# A minibinder against 6-carboxy-5,6,7,8-tetrahydropterin synthase

The starting design was a 67-residue minibinder with three strands and two helices, which sat with its third strand paired along a strand of the target, 6-carboxy-5,6,7,8-tetrahydropterin synthase from a Planctomycetota bacterium. All structures and mutation effects described here came from computational prediction, and none was measured.

Target sequence: MEAHRARLQPGSGPAVAGTAERGRLPLRGILRRRRLNTVYIGRLYRFNAGHRLYRPDRDAEWNLKVFGKCSYEGGHGHNYDLEVVIRGNPDPVTGQVISPELLDSIVRDKVIEPIDHRNLNEILESGSAPPPTTEVLIADIWSRLADSIPPPASLQLLRILETEKNLFEYSGPV

Starting binder: MGEVERQEVIVEGDVAILEVYYKDGSYVIMPLDMSKMTKEEIEKVLKYFNPKLSYEELKKIHDKYRN

Co-folded model of the target and the binder:
């Protein structure tokens, strides 16, 4: 069976006359493996946080060798772009999966407010816990959101773009 | 959902996959089984996520490009 694509313009005459541009969703191809009658909703959020990558049970020389300048006292900050993907079947009466306002309030309350403008070592650190890398951060965000999405909708996927350069993806524990 | 910026339809047999991209950077991807879903079910999803696309327009695209 062969797939065919048709592009529909939004109906904006002057902008369309110049160009018709596809949005930049670098992960759209991955979402093409979706199931019938399931809707996938992606929403984007931004926050800033600092961290220091070090093990407090190791000396400064070891930390410098392993983490380099990321181990320097005082830490450093990143801008994070968080993509939250929800899956669900549309309500047969309303067509909704989850209201965008509800999803935004959940992400704000569980993720943005606790983390934005904070130090990840303070938020994620629990004694000998792993250093707060972006891999640790994305798994923590998953744990904050997964049970907060009201059924029958559910969390499908998280993506984090760190300082517009490093992309991380997580779909939950195995 | 917000204001639609652009949309695409991908036809794969009985399924029309609707991708809607909103001006705030959010998006929705809807695989719609045109053979199993009723017109009314499809219209409700379209009304909520992409009110600028009618069922008739979607069916015309699907009929044109299905296998």
């Amino acid at each position: 069976m062969e797939a065919h694509r048709a592009r529909l313009q939004p109906g904006s005459g002057p902008a369309v006359a110049g160009t018709a541009e596809r949005g930049r969703l670098p992960l759209r191809g991955i979402l093409r493996r979706r199931r019938l009658n399931t809707v996938y909703i992606g929403r984007l959020y931004r926050f800033n946080a600092g961290h220091r990558l070090y093990r407090p049970d190791r000396d400064a020389e070891w930390n410098l060798k392993v983490f380099g300048k990321c181990s320097y006292e005082g830490g450093h900050g990143h801008n994070y772009d968080l993509e939250v993907v929800i899956r669900g079947n549309p309500d047969p009466v309303t067509g909704q999966v989850i209201s965008p306002e509800l999803l935004d309030s959940i992400v704000r309350d569980k993720v943005i407010e606790p983390i934005d403008h904070r130090n990840l070592n303070e938020i994620l650190e629990s004694g000998s816990a792993p250093p707060p890398t972006t891999e640790v951060l994305i798994a923590d965000i998953w744990s904050r959101l997964a049970d907060s999405i009201p059924p029958p909708a559910s969390l499908q996927l998280l993506r984090i773009l760190e300082t517009e350069k490093n992309l991380f993806e997580y779909s939950g524990p195995v | 959902m917000g204001e639609v910026e652009r949309q695409e339809v991908i036809v794969e047999g009985d399924v029309a996959i609707l991708e809607v991209y909103y001006k705030d950077g959010s998006y929705v991807i809807m695989p719609l089984d045109m053979s199993k879903m009723t017109k009314e079910e499809i219209e409700k999803v379209l009304k909520y996520f992409n009110p600028k696309l009618s069922y008739e327009e979607l069916k015309k695209i699907h009929d044109k490009y299905r296998n």

Binder strand 3 made backbone hydrogen bonds to target Asn37, Tyr40 and Gly42, while strand 1 paired with the target's N-terminal segment. Helix 1 lay against the target loop around Pro90 to Gln96. Each round mutated the current lead, initially the starting design, and mutations were carried forward only when they produced a new lead.

## Helix 1 and the binder's sheet

Round 1 tested Tyr48Phe, which was predicted to be neutral. In helix 1, either ring rested against target Gly95 and Gln96, suggesting that the hydroxyl added little in this setting.

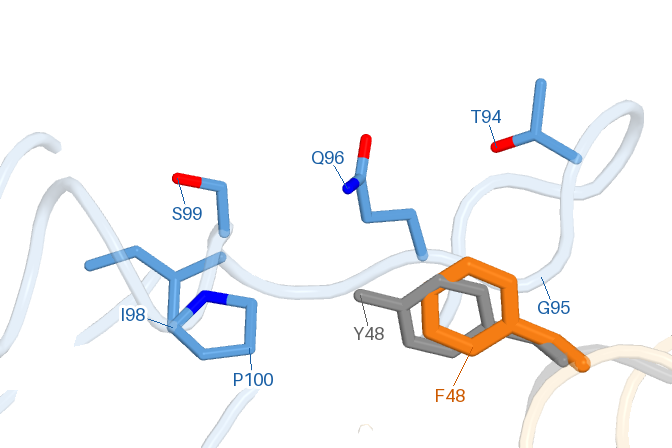
Tyr48Phe near target Gly95 and Gln96, with the old side chain gray, the new one orange and target residues blue. In every panel, a dashed line is a polar contact in that particular model; some don't hold up in repeat predictions, and the text doesn't count them.

In round 2, Tyr21Phe/Asp24Thr/Tyr27His came out far behind in the prediction. Binder Asp24 had formed a salt bridge from a loop to target Arg43, and Tyr27 in strand 3 had hydrogen-bonded to target Glu83. Tyr21 in strand 2 had no consistent partner. The mutant could not be placed reliably on the target, so its contacts offered no way to apportion the loss.

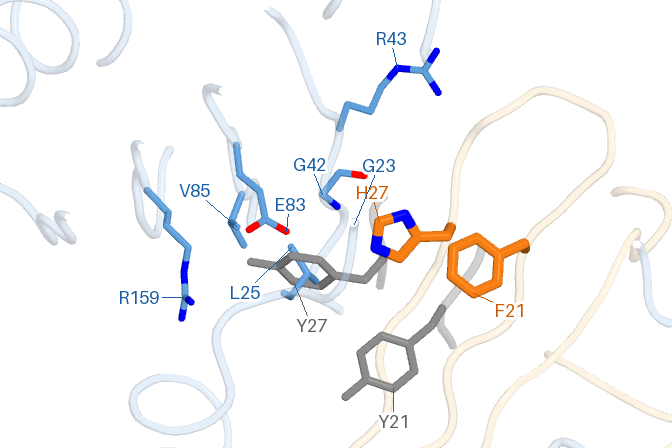
Tyr27His and Tyr21Phe with target Gly42, Arg43 and Glu83.

Glu8Trp/Glu12Asp, in round 3, was predicted to impair binding. In strand 1, Glu8 had formed salt bridges with target Arg5 and Arg7. Tryptophan lay against both and reached target Ala17, but could not complement their charge. That loss may have outweighed the new salt bridge from binder Asp12 to target Arg34.

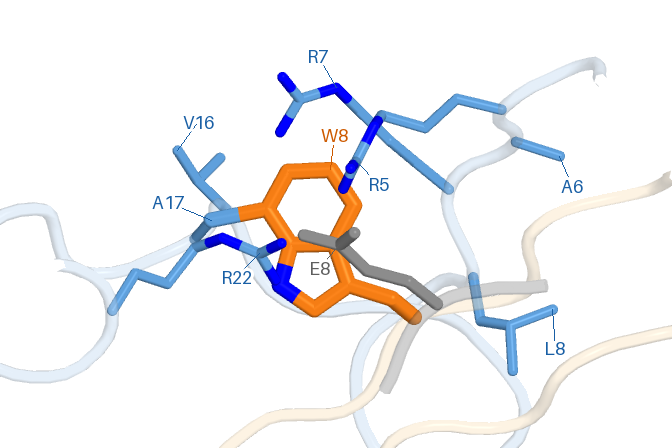
Glu8Trp beside target Arg5, Arg7 and Ala17.

Round 4 combined Glu19Ala/Lys44Phe/Phe49Leu and was predicted to be strongly deleterious. In strand 2, Ala19 touched target Leu27 but gave up salt bridges to target Arg5 and Arg28. In helix 1, Phe44 lost the hydrogen bond to the backbone of target Pro92, and Leu49 lost the packing against target Val39 and Ile41. The binder also shifted, and any of these losses could have contributed.

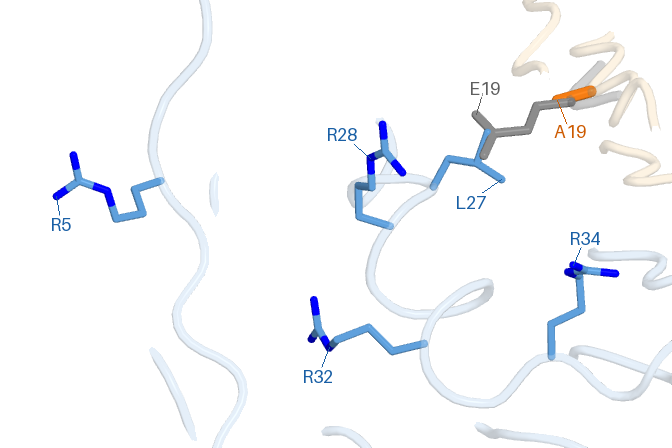
Glu19Ala with target Arg5, Leu27 and Arg28.

Round 5 made the single mutation Tyr27Ser, which fell far behind in the prediction. Serine kept the backbone pairing with target Gly42, but lost the ring's packing against target Gly42 and Glu83 and the hydrogen bond to that glutamate. Strand pairing alone was apparently insufficient: serine also has a hydroxyl, but lacks tyrosine's reach and surface.

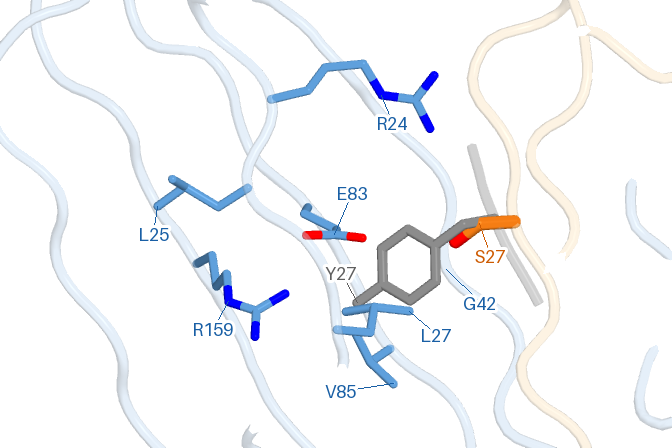
Tyr27Ser opposite target Gly42, Glu83 and Val85.

## Around the target's Pro90 to Val97 loop

Round 6 introduced Lys44Asn/Phe49Tyr, which was predicted to improve binding and became the current lead. Binder Asn44 hydrogen-bonded to the backbone of target Val93 as well as Pro92. Binder Tyr49 kept a ring against target Ile41, no longer touched Val39, and added a hydrogen bond to the target backbone at Val97. Both mutations plausibly satisfied exposed backbone groups in the loop, though neither was tested alone.

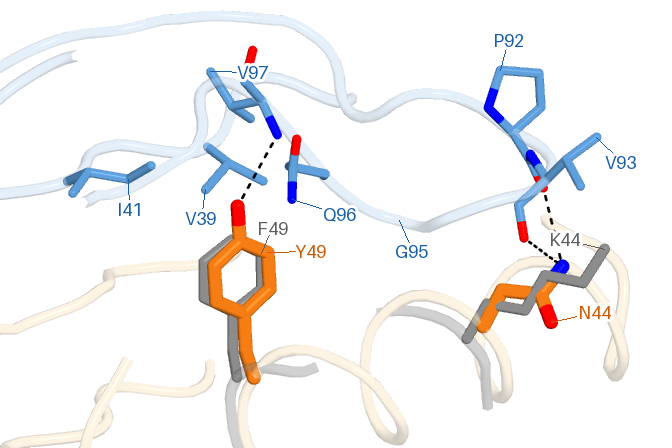
Phe49Tyr and Lys44Asn with target Ile41, Pro92, Val93 and Val97.

Tyr48Gln followed in round 7, came out ahead in the prediction and was kept. The tyrosine had touched and hydrogen-bonded to target Gln96, but had lost contact with target Gly95 in the previous round. Glutamine lay against both without that hydrogen bond, so a slimmer, flexible side chain may have fitted the loop better.

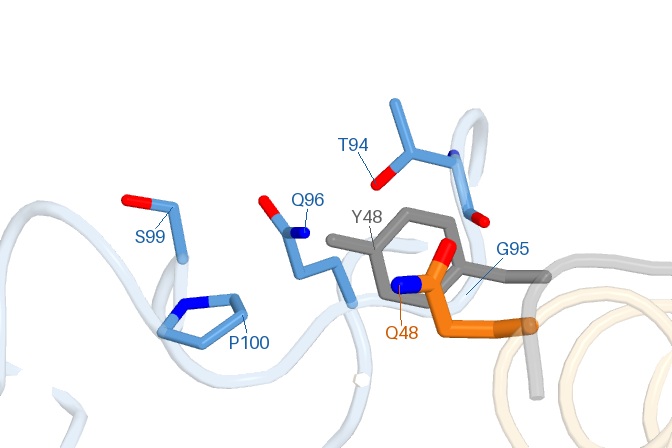
Tyr48Gln beside target Gly95 and Gln96.

In round 8, Glu8Gly/Thr38Ser/Gln48Tyr was predicted to impair binding severely. Glycine removed the salt bridges to target Arg5 and Arg7, and the binder moved. Binder loop position 38 had no regular contact before or after. Restoring Tyr48 undid the previous gain, and glycine, an uncharged and poor strand former, probably added to the cost.

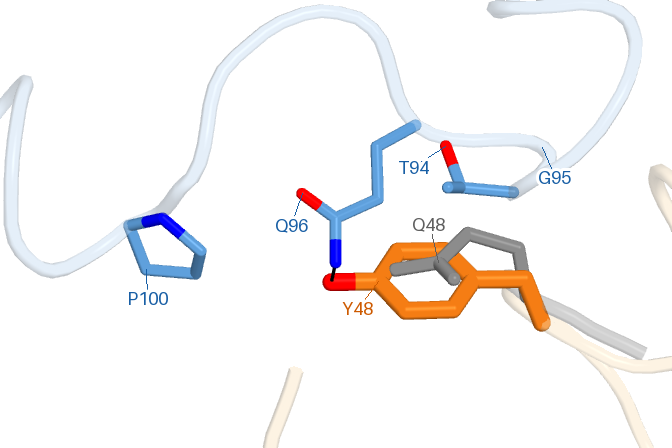
Gln48Tyr with target Thr94, Gly95 and Gln96.

Round 9, Ile10Thr/Asn44Lys, finished level with the current lead in the prediction. In strand 1, Ile10 had rested on target Arg5, which threonine only grazed. Binder Lys44 retained the hydrogen bond to target Pro92. This tolerated reversal hinted that Tyr49 mattered more in round 6, although the accompanying mutation left that uncertain.

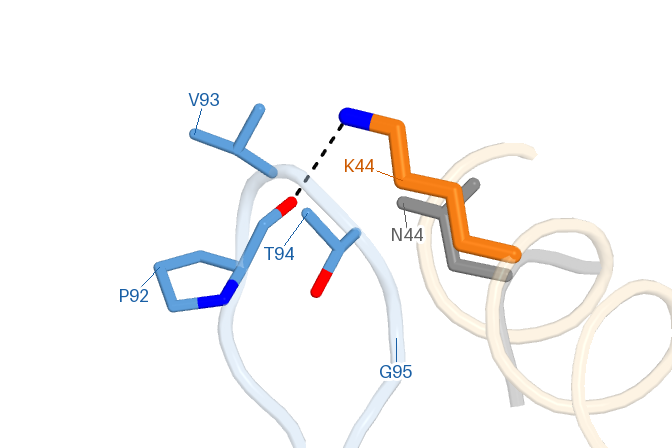
Asn44Lys next to target Pro92 and Val93.

## The strands and their flanking contacts

Round 10 tried Ile10Thr/Ser26Trp/Val45Ser, which was predicted to be deleterious. In strand 3, Ser26 had touched target Arg43, whereas tryptophan also spread over target Ile41, Pro100, Leu103 and Asp104. In helix 1, Ser45 exchanged nonpolar contact with target Pro90 for a hydrogen bond to target Asn37. The binder shifted and lost salt bridges to target Arg34 and Arg43, so the added surface may have come at the expense of the overall fit.

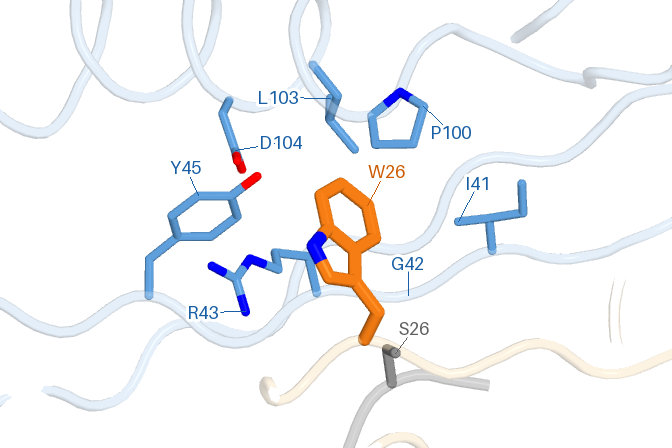
Ser26Trp among target Ile41, Arg43, Pro100 and Leu103.

Asn44Leu/Ile61Met, in round 11, made no clear difference to predicted binding. Binder Leu44 replaced a hydrogen bond with packing along target Pro92 to Gly95, perhaps an even trade. The binder settled differently, and position 61 in helix 2 switched from target Leu8 to Arg5.

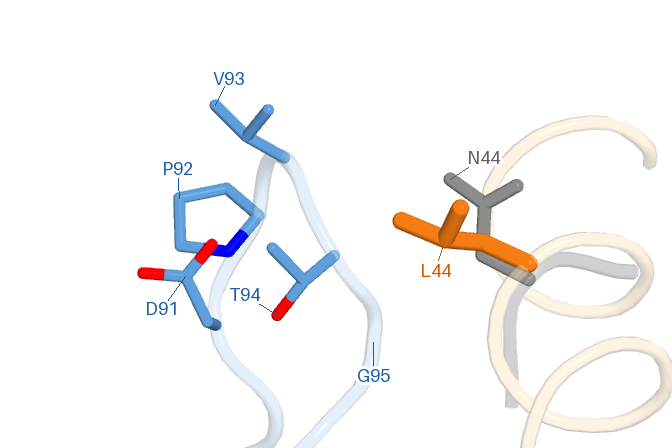
Asn44Leu along target Pro92 to Gly95.

In round 12, Val11Ile/Glu12Asp/Asp24Leu came out behind in the prediction. Both strand 1 positions kept their contacts, Ile11 with target His4 and Asp12 with target Ala3 and Arg34. Binder Leu24 lost the salt bridge to target Arg43, a plausible cause that was not isolated.

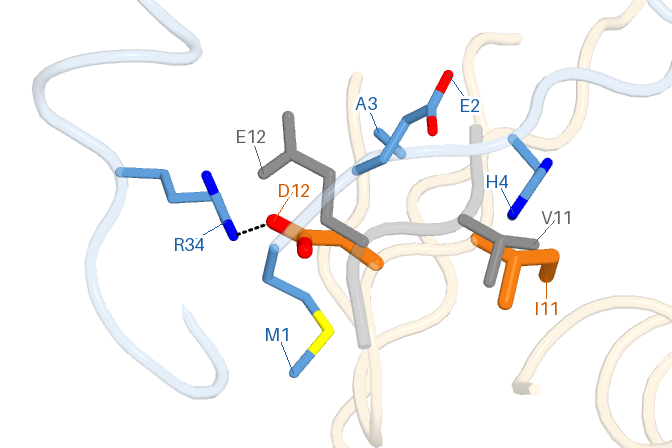
Glu12Asp and Val11Ile with target Ala3, His4 and Arg34.

Round 13 brought Pro31Glu/Met37Val/Tyr65Leu, which was predicted to be beneficial and became the current lead. In strand 3, Pro31 had touched target Arg34 and Tyr40. Glutamate kept the Tyr40 contact and formed a backbone hydrogen bond with target Thr38. Proline lacks a backbone NH, so replacing it may have allowed fuller strand pairing. Binder Val37, in a loop, touched target Leu36 as well as Asn37, while Leu65 in helix 2 lost contact with target His4 and Ala6. The three contributions could not be separated.

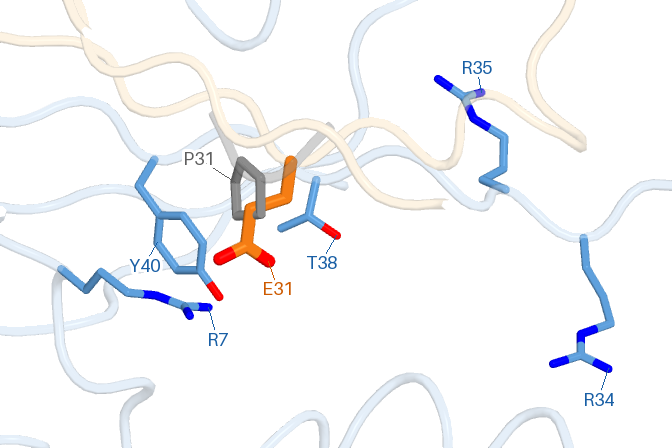
Pro31Glu alongside target Arg34, Thr38 and Tyr40.

Round 14, Glu12Gln/Gly25Asp, was predicted to be neutral. Binder Glu12 by then had no stable partner, and glutamine reached target Ala3. In strand 3, Asp25 rested against target Leu44, which glycine had only brushed. These added contacts seemed to bring little net benefit.

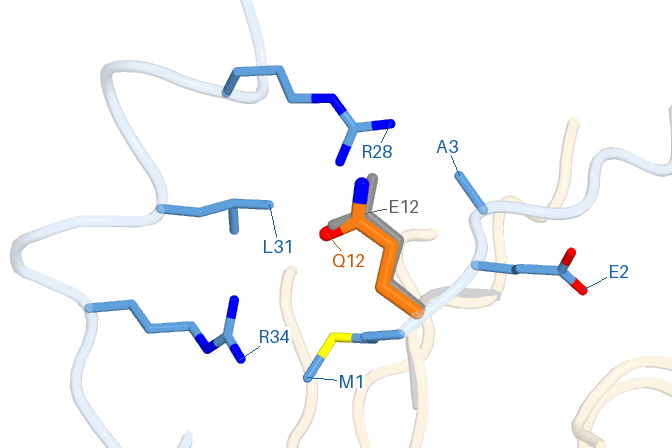
Glu12Gln near target Ala3 and Arg34, with the old binder overlaid on the new pose.

## The target's Leu36 to Gly42 segment and its surroundings

Lys36Ile, in round 15, left predicted binding about the same. Both residues in this binder loop leaned on target Leu36, suggesting that lysine's aliphatic stem already supplied enough nonpolar contact.

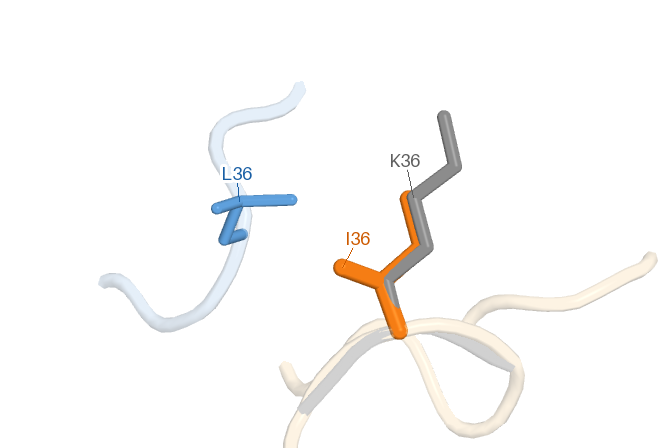
Lys36Ile beside target Leu36, with the old binder overlaid on the new pose.

In round 16, Asn44Ala/Gln48His came out even in the prediction. Binder Ala44 lost the hydrogen bonds to target Pro92 and Val93 and scarcely reached the loop. Binder His48 stayed against target Gly95 and Gln96 and gained a hydrogen bond to the latter. Either the asparagine's bonds mattered little or histidine compensated.

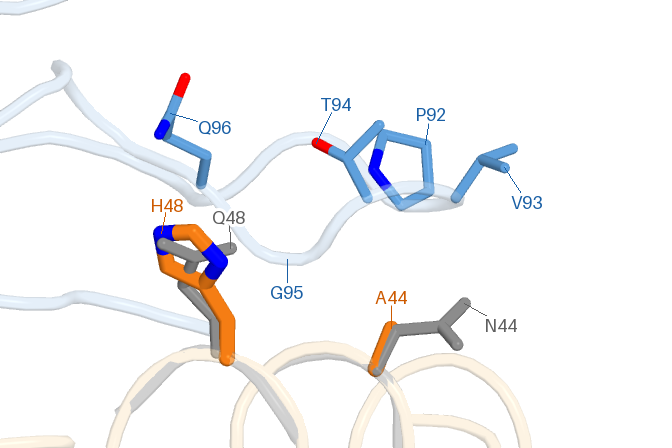
Gln48His and Asn44Ala along target Pro92 to Gln96, with the old binder superimposed on the new pose.

Round 17 tested Tyr27Phe/Asn44Tyr, which was predicted to impair binding greatly. Binder Phe27 kept its backbone pairing and packing, and also touched target Val85, but could not hydrogen-bond to target Glu83. Binder Tyr44 kept the bond to target Val93, lost that to Pro92 and lay on Thr94 and Gly95. The binder shifted, and its Gln48 lost contact with target Gln96. Given the earlier tolerance at position 44, the missing hydroxyl was the likelier cause, but bulk at 44 could not be excluded, since round 4 had also placed a ring there.

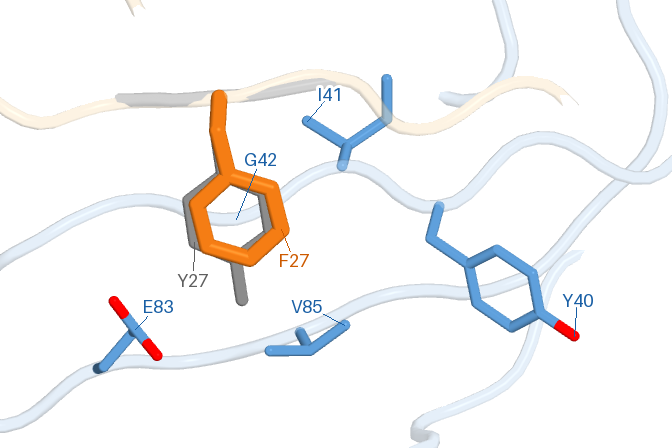
Tyr27Phe with target Gly42, Glu83 and Val85, the old binder superimposed on the new pose.

## The interface as a whole

The best design was the lead from round 13, which came out far ahead of the start in the prediction and had a confidently modelled interface. It carried Pro31Glu/Met37Val/Lys44Asn/Tyr48Gln/Phe49Tyr/Tyr65Leu.

Final binder: MGEVERQEVIVEGDVAILEVYYKDGSYVIMELDMSKVTKEEIENVLKQYNPKLSYEELKKIHDKLRN

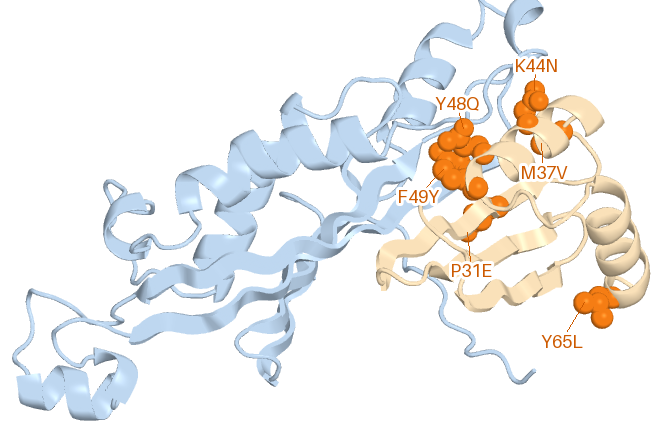
The final complex, with the target pale blue, the binder pale orange and side chains that differ from the start as orange spheres.

The predictions favored a binder strand paired with target Thr38, Tyr40 and Gly42, probably helped by a residue with a backbone NH at binder position 31. They favored tyrosine at binder position 27, with its ring against the target strand and its hydroxyl within reach of target Glu83. Every variant that replaced it fell far behind.

In helix 1, the favored combination was Tyr49, linking target Ile41 and the Val97 backbone, nonpolar Val45 against target Pro90, and glutamine in preference to tyrosine at 48. Binder position 44 accepted asparagine, lysine, leucine or alanine in the combinations tried, while aromatic residues there appeared only in variants predicted to be much worse.

The predictions also favored keeping acidic residues at binder positions 8, 19 and 24, near the target's arginines, although that evidence came from combined mutations and only the salt bridge from Glu8 to target Arg5 stood out in the final model. They argued against giving up those charges, or the reach of the aromatic residues at 27 and 49, in exchange for more nonpolar surface elsewhere.